# Mutating a minibinder against a chalcone isomerase family protein

Target sequence: MRFLGLRIYDARLWVGPGFDAQTFGAFPLALELTYHRAFSAQAIAERSVQEIGRQRTLDAQQAARWTAALAQWLPDVQPGDRLTGLYLPGQGMRLWRGGQLLGQLSDADLARHFFGIWLSPQTSEPRLRSTLLAAVAESAP

Starting binder sequence: MLKGLDILSDGDVEVFYQFRLDEDGILMVLFLFINKNNGIYKYEMPAEDATKENVKKIIEYVR

The predicted pose of the binder on its target:
């Protein structure tokens, strides 16, 4: 079943100067998700790897490795939890719940594909992607 | 414009920003400062106050 992203969480993308969506993997960025429903870390990890599969074909071993890595990196979430993921090109990603650092994941390839869930043109949620990108588009006063 | 703030990211602090209009139509800048080894800090200010000098002061505060 496909998630309706806006009904599961509110999402906000944060970028810096010179950001380009087509090459998002070359730029630092942060994604905040404020969850409206509870999910286990394992469920989020499994769904995330399914979504990554839209960007590239994963064999079973790769899918299992990435699922396990994500399940260790992610927490269980409750309604109202805000997770912030920081993506650093070539260095992986870090995760906060609220203001508390939970950990890092140094696999740069996994990190890029994880943020590709929302930012890749292959995303299963193209309206969410458009909303996130419109919010960071510069408009001069 | 904030495009000229190439030095917003400084060592262990990453700086991000967004624009929004407040209820009175004032252009506001929302900042997200992430100290990679500490915490996340948010600030909001009128765009006219979002200067390189003020951002550097906040970076030193959250460092």
């Amino acid at each position: 079943m496909r998630f309706l992203g806006l009904r599961i969480y509110d999402a906000r993308l944060w970028v810096g100067p010179g950001f380009d969506a087509q090459t998002f993997g070359a730029f630092p960025l942060a994604l905040e998700l404020t969850y409206h429903r509870a999910f286990s870390a394992q469920a989020i990890a499994e769904r995330s790897v399914q979504e990554i599969g839209r960007q590239r074909t994963l064999d079973a071993q790769q899918a299992a490795r990435w699922t396990a890595a994500l399940a260790q990196w992610l927490p269980d979430v409750q309604p109202g939890d805000r997770l912030t993921g920081l993506y650093l090109p070539g260095q992986g990603m870090r995760l906060w719940r609220g203001g508390q650092l939970l950990g890092q994941l140094s696999d740069a390839d996994l990190a890029r594909h994880f943020f590709g869930i929302w930012l890749s043109p292959q995303t299963s949620e193209p309206r969410l992607r458009s909303t996130l990108l419109a919010a960071v588009a510069e408009s001069a006063p | 414009m904030l495009k000229g703030l190439d030095i917003l990211s400084d060592g262990d602090v990453e700086v991000f920003y967004q624009f929004r209009l407040d209820e009175d139509g004032i252009l506001m800048v929302l900042f997200l400062f992430i100290n990679k080894n500490n915490g996340i800090y948010k600030y909001e200010m009128p765009a006219e106050d979002a200067t390189k000098e003020n951002v550097k002061k906040i970076i030193e505060y959250v460092r």

The target is a chalcone isomerase family protein from Comamonas aquatica, or possibly one domain of it. The site centres on a β-sheet face where the target's hydrophobic Trp14, Leu86 and Trp96 lie alongside its charged Arg12, Glu32, Arg82 and Arg94. The 63-residue binder covers this face with three strands, the first of which pairs with the target's backbone at Val15.

All structures and binding changes described here are computer predictions rather than experimental observations. Mutations are always in the binder, and each mutant is built from and compared with the working design, the best one so far.

## 1. Y17I, L32V and I34Y

Binder Tyr17 pairs with the backbone of target Val15 and rests on target Pro17. Binder Leu32 touches target Trp14, and binder Ile34 covers the target's Leu86 and Trp96. What happens when all three change?

Predicted affinity decreases sharply. The mutant cannot be placed reliably on the target, so its contacts are unknown and no single mutation can be blamed. The starting sequence remains the working design.

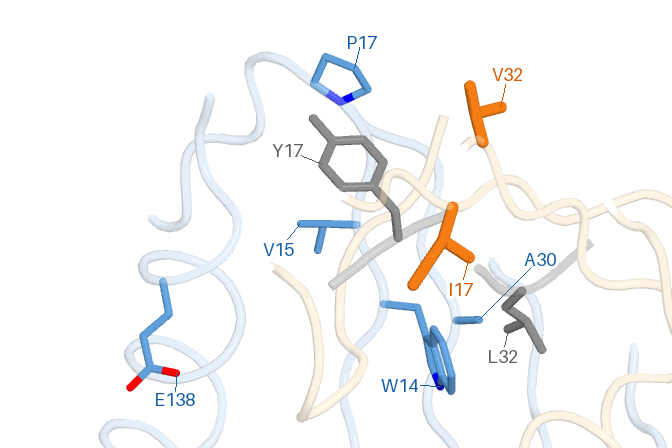
Y17I and L32V near target Trp14, Val15 and Pro17, with old side chains in gray, new ones in orange and target residues in blue. Each close-up shows one of several predicted models, with close polar atoms joined by dashes; the text follows the consensus of the predictions, so the two can differ.

## 2. L30Q

Binder Leu30 lies against target Trp14. How does a polar glutamine fare there?

It decreases predicted affinity and is dropped. Gln30 still touches the tryptophan and adds a hydrogen bond to target Arg12, but that bond may not repay the loss of hydrophobic surface against the ring.

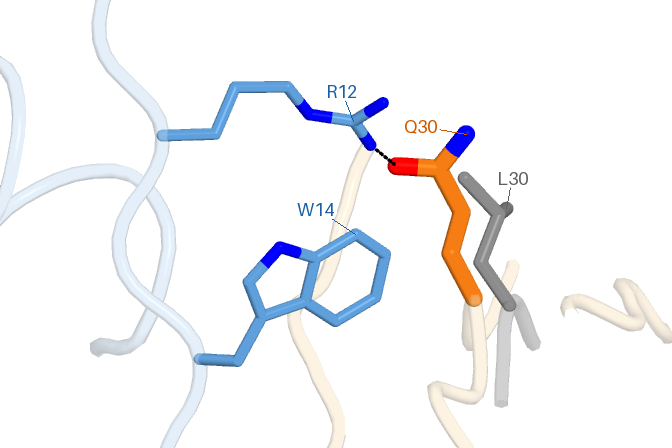
L30Q beside target Arg12 and Trp14.

## 3. E14N and I34M

Binder Glu14 contacts the target's Leu86 and Leu88, while binder Ile34 sits on its Leu86 and Trp96. What do asparagine and methionine do in their places?

Predicted affinity decreases, so neither stays. Asn14 only grazes the leucines, while Met34 keeps its partners and adds target Thr84. The binder's Lys36 and Asn37 lose their hydrogen bonds to target Arg94, suggesting that the pair unsettles the neighbouring loop.

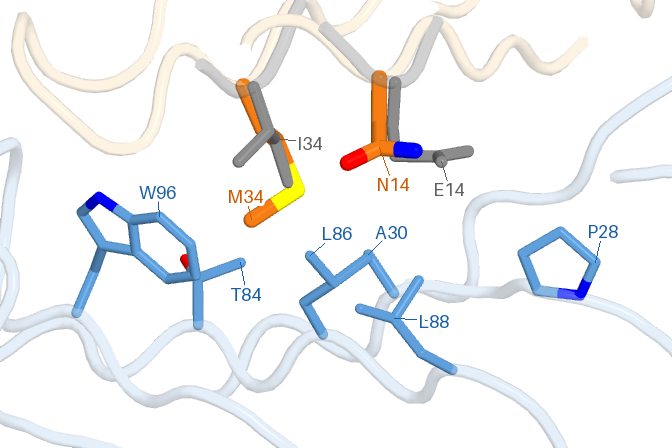
I34M and E14N with target Thr84, Leu86, Leu88 and Trp96.

## 4. L21I

Leu21, on the binder's first strand, has no lasting contact with the target. Does swapping it for its isomer matter?

Predicted affinity is essentially unchanged. Ile21 also stays clear of the target, which probably explains the indifference. Leucine remains.

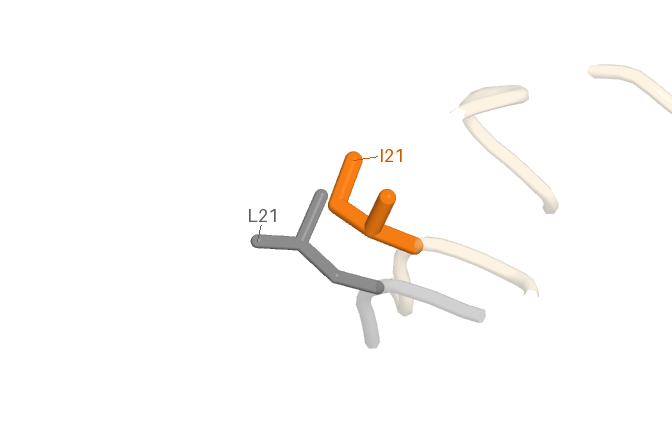
L21I, with no target residue close enough to draw.

## 5. K36L

Lys36, in a binder loop, touches the target's Leu86 and Arg94, and its backbone hydrogen-bonds to that arginine. What follows from a hydrophobic replacement?

There is no clear change in predicted affinity, and lysine stays. Leu36 contacts target Leu88 instead but preserves the backbone bond, which may matter more than the side chain.

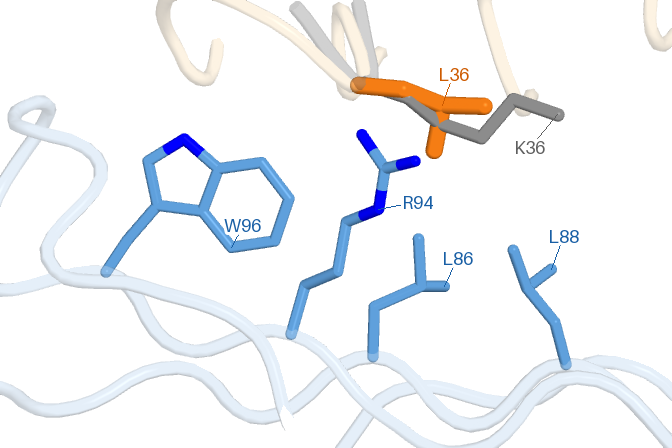
K36L near target Leu86, Leu88 and Arg94.

## 6. I40L

Ile40, on the binder's third strand, rests against the target's Thr84 and Trp96. What is the effect of moving its side-chain branch one carbon outward?

Predicted affinity increases, and I40L enters the working design. Leu40 has the same partners, but binder Phe19 gains a backbone hydrogen bond to target Ala135 and contact with target Val136, while binder Glu14 loses its contacts. Leucine's shape may let the whole binder settle differently.

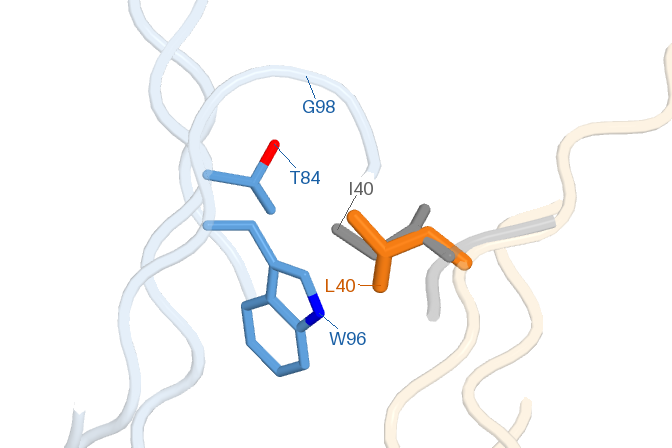
I40L against target Thr84, Trp96 and Gly98.

## 7. F16V and F19I

Binder Phe16 nestles among the target's Trp14, Val15, Pro28, Leu29 and Leu86. Binder Phe19 bonds to the target's Ala135 and touches its Val136 and Ala140. How do smaller, branched side chains compare?

The decrease in predicted affinity is large, and both rings stay. Val16 no longer reaches target Leu29 or Leu86; Ile19 keeps the backbone bond but shifts to target Glu138. An underfilled pocket at position 16 is a plausible cause, though neither mutation is tested alone.

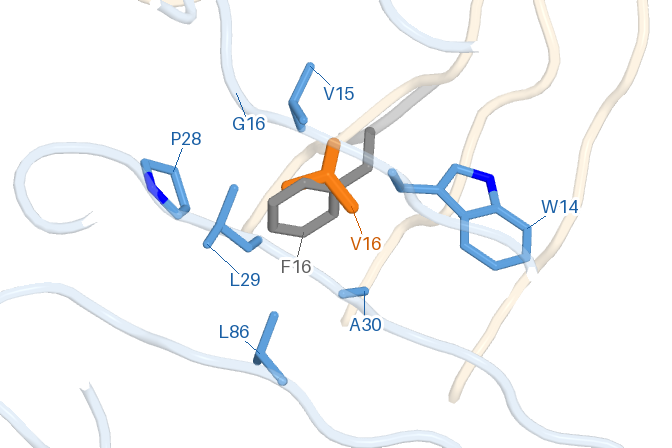
F16V among target Trp14, Val15, Pro28, Leu29 and Leu86.

## 8. M1S and Q18R

Binder Met1 makes no persistent contact. Binder Gln18 lies along the target's Arg12 and Trp14 and hydrogen-bonds to its Leu13 backbone. What comes of serine and arginine here?

Together they increase predicted affinity, and both are carried forward. Ser1 hydrogen-bonds to target Glu138, which binder Lys3 now touches too. Arg18 keeps glutamine's contacts, despite placing positive charge near target Arg12. The new N-terminal contacts may help, but the credit cannot be divided.

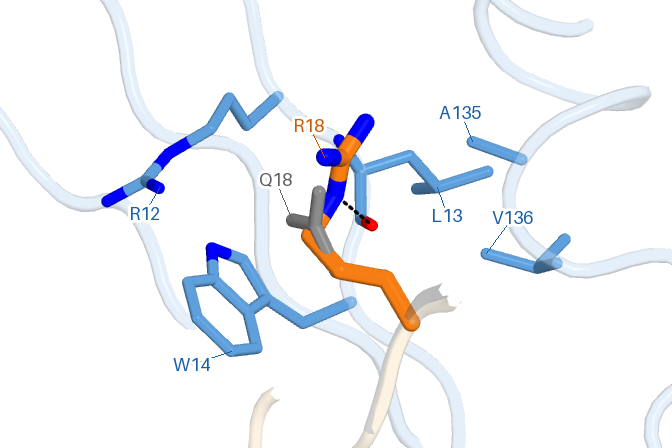
Q18R beside target Arg12, Leu13 and Trp14.

## 9. L40F

Binder Leu40 covers the target's Thr84 and Trp96. How does this spot respond to an aromatic ring?

Predicted affinity decreases, so leucine stays. Phe40 keeps both partners and reaches target Gly99, while binder Lys3 loses touch with target Glu138. Since leucine outperforms both isoleucine and phenylalanine, shape seems more important here than bulk.

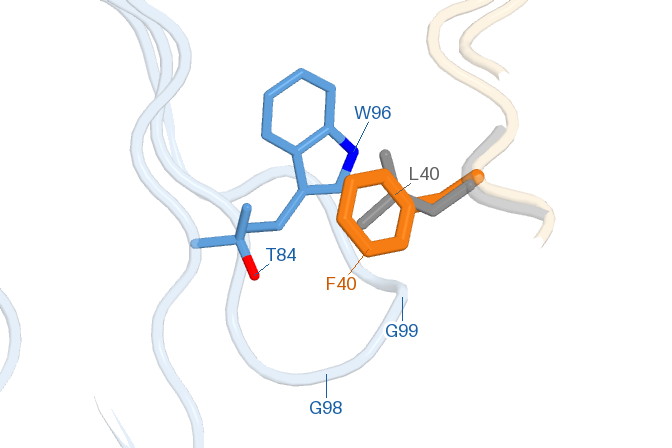
L40F with target Thr84, Trp96 and Gly99.

## 10. F19Y and N38D

Binder Phe19 bonds to the target's Ala135 and now touches its Val136 and Ala137. Binder Asn38 hydrogen-bonds to the target's Arg94 and Trp96 and lies against its Trp96 and Leu101. What if the ring gains a hydroxyl and the amide becomes an acid?

Predicted affinity decreases steeply, and the mutant is set aside. Both positions lose their hydrogen bonds and merely brush the target. Those losses probably account for the result, though this mutant alone cannot show which mutation causes them.

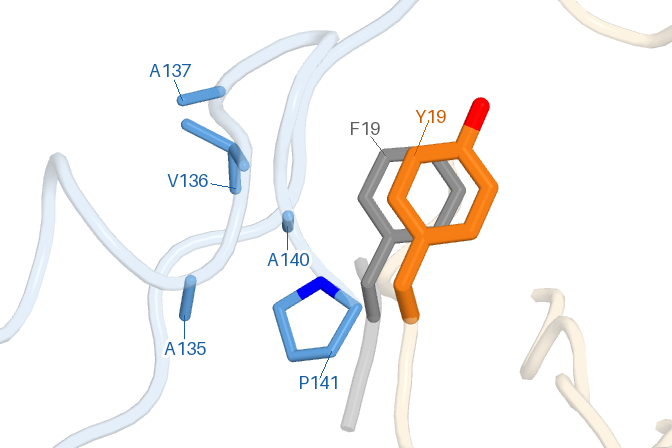
F19Y near target Ala135, Val136 and Ala137.

## 11. E14L and L32E

Binder Glu14 now has no regular partner, while binder Leu32 rests on target Trp14. What does exchanging their side chains do?

A large decrease in predicted affinity follows, and neither is kept. Leu14 scarcely reaches the target's Leu86 and Leu88. The new glutamate still touches target Trp14 but sits near the target's own Glu32, so repulsion and the cost of partly burying a charge are likely contributors.

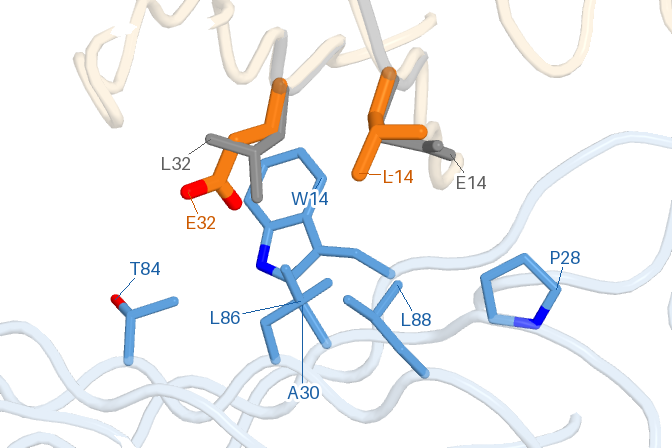
L32E and E14L with target Trp14, Leu86 and Leu88.

## 12. F19Y

Binder Phe19 still meets the target from Ala135 to Ala137. What does tyrosine do on its own?

Predicted affinity holds about level, and phenylalanine stays. Tyr19 retains the backbone bond to target Ala135 and contact with target Val136. The hydroxyl appears tolerated, which points to N38D, alone or in combination, as the source of the loss in mutant 10.

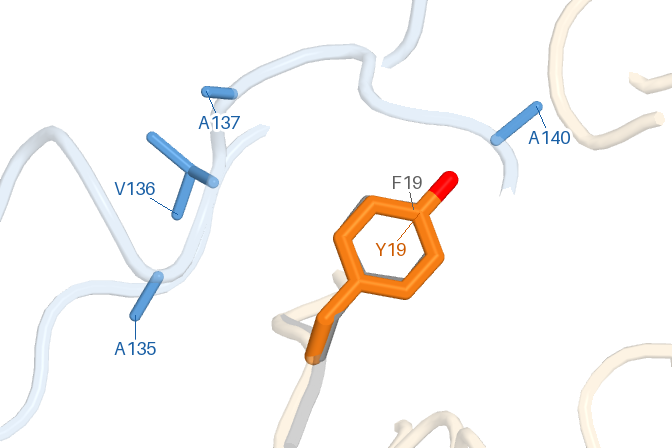
F19Y beside target Ala135, Val136, Ala137 and Ala140.

## 13. F19W, L27F and L40F

Binder Phe19 lies along target Ala135 to Ala137, binder Leu27 skims the target's Ala140 and Pro141, and binder Leu40 covers its Thr84 and Trp96. What if all three grow?

Predicted affinity decreases greatly, leaving the working design as it is. Trp19 keeps its backbone bond and adds a hydrogen bond to the backbone of target Ala137. Phe27 remains marginal, and Phe40 keeps leucine's partners. These contacts do not explain the loss, although L40F is unfavorable alone and may contribute.

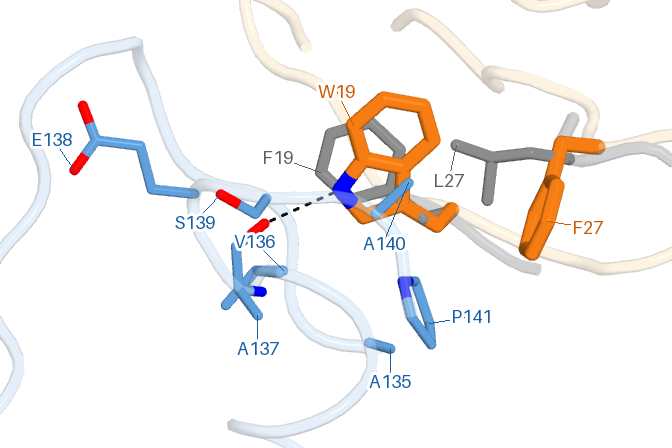
F19W and L27F along target Ala135 to Pro141.

## 14. D6P, E14D and Y17F

The binder's Asp6 and Glu14 lack stable contacts. Its Tyr17 pairs with the backbone of target Val15 and lies over target Val15 to Pro17. How do proline, aspartate and phenylalanine compare?

They leave predicted affinity much the same and are not adopted. Phe17 reproduces tyrosine's contacts, suggesting that the hydroxyl is dispensable. Pro6 just grazes target Pro17, and Asp14 remains unengaged.

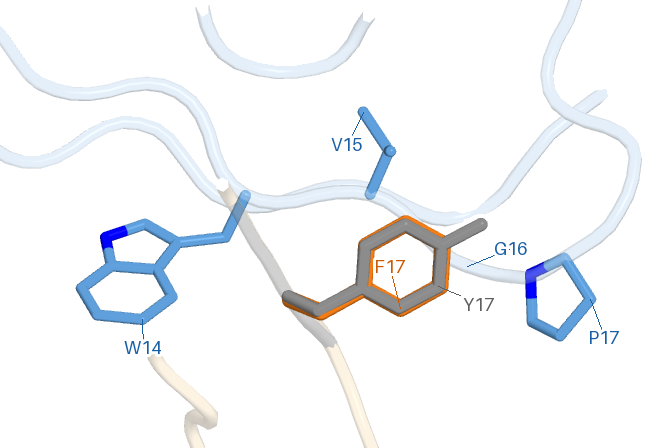
Y17F over target Val15, Gly16 and Pro17.

## 15. F19Y and L21I

Binder Phe19 contacts target Ala135 to Ala137, and binder Leu21 now reaches target Pro141. What happens when these two mutations are combined?

Predicted affinity hardly moves, so neither is kept. Tyr19 holds its backbone bond and hydrogen-bonds to target Glu138, while the binder's Ile21 and Lys3 lose contact. The gains and losses may cancel, or simply matter little.

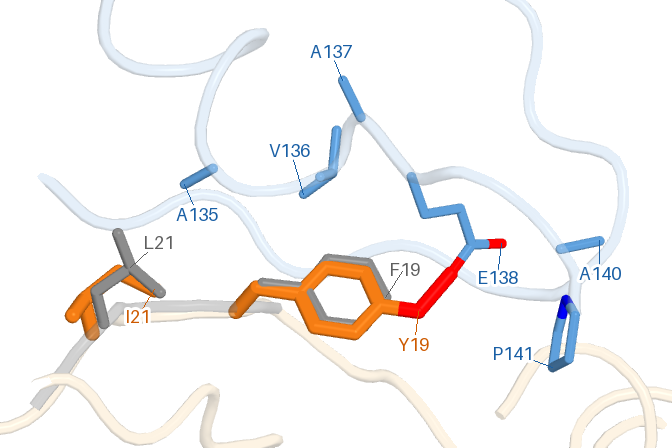
F19Y and L21I near target Ala135, Glu138 and Pro141.

## 16. L30Q, K42E and Y61L

The binder's Leu30 and Lys42 both touch target Trp14. The lysine also forms a salt bridge with the target's Glu32 but sits near its Arg12 and Arg82. Tyr61, in the binder's helix, has no settled contact. How does this trio, including a charge reversal, fare?

Predicted affinity increases, and all three join the working design. Glu42 forms a salt bridge with target Arg12, though it lies near the like-charged target Glu32. Both it and Gln30 touch target Trp14, while Leu61 stays off the interface. Because L30Q alone was unfavorable earlier, a better charge match at position 42 is the likeliest explanation, but K42E is never isolated.

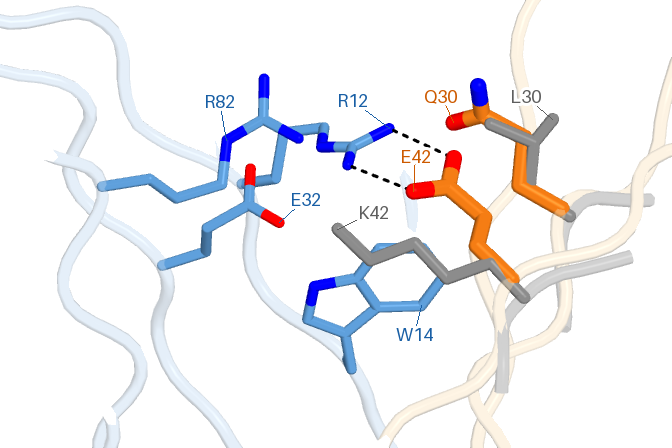
K42E and L30Q among target Arg12, Trp14, Glu32 and Arg82.

## 17. S9K, L21I and G39D

The binder's Ser9 and Gly39 have no consistent partners, and its Leu21 only brushes target Pro141. What do two new charges and an isoleucine change?

Predicted affinity stays about where it is, probably because none of the new side chains engages the target. None is carried forward.

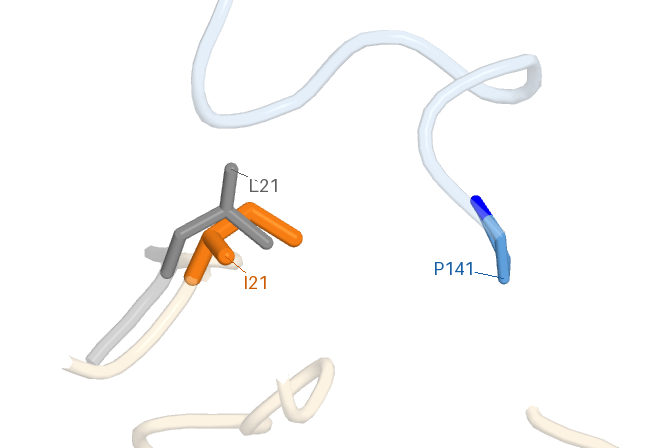
L21I near target Pro141.

## What this target wants from a binder

The best design is mutant 16, which carries M1S, Q18R, L30Q, I40L, K42E and Y61L. Its predicted affinity is far higher than the starting binder's, and its interface is modelled with confidence.

Final binder sequence: SLKGLDILSDGDVEVFYRFRLDEDGILMVQFLFINKNNGLYEYEMPAEDATKENVKKIIELVR

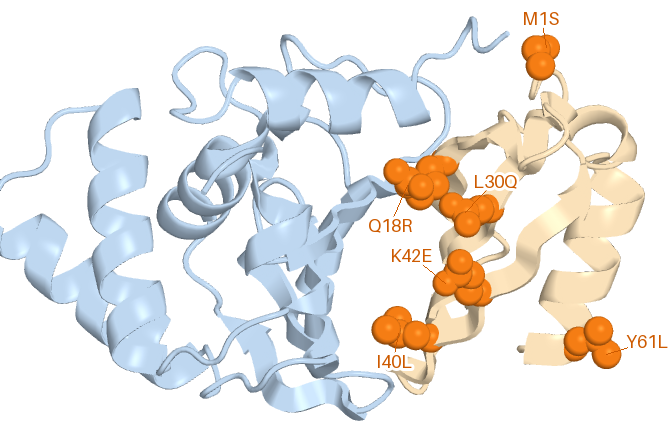
The final complex, with the target in pale blue, the binder in pale orange and side chains that differ from the start as orange spheres.

The predictions favor a hydrophobic centre on the binder: Phe16 filling the pocket between target Trp14 and Leu86, Leu32 on target Trp14, and Ile34 and Leu40 on target Trp96. Hydrogen bonds surround it. Aromatic binder residues 17 and 19, where either phenylalanine or tyrosine seems to serve, pair with the target's backbone at Val15 and Ala135, while binder Asn38 holds the target's Arg94 and Trp96. Near target Arg12, the favored binder has Arg18 and Glu42, although each arrives with other mutations.

The predictions disfavor phenylalanine at binder position 40 and glutamine at 30 as a lone change. Judging from combined mutations, they also argue against shrinking the rings at 16 and 19 or placing an acid at 32 or 38.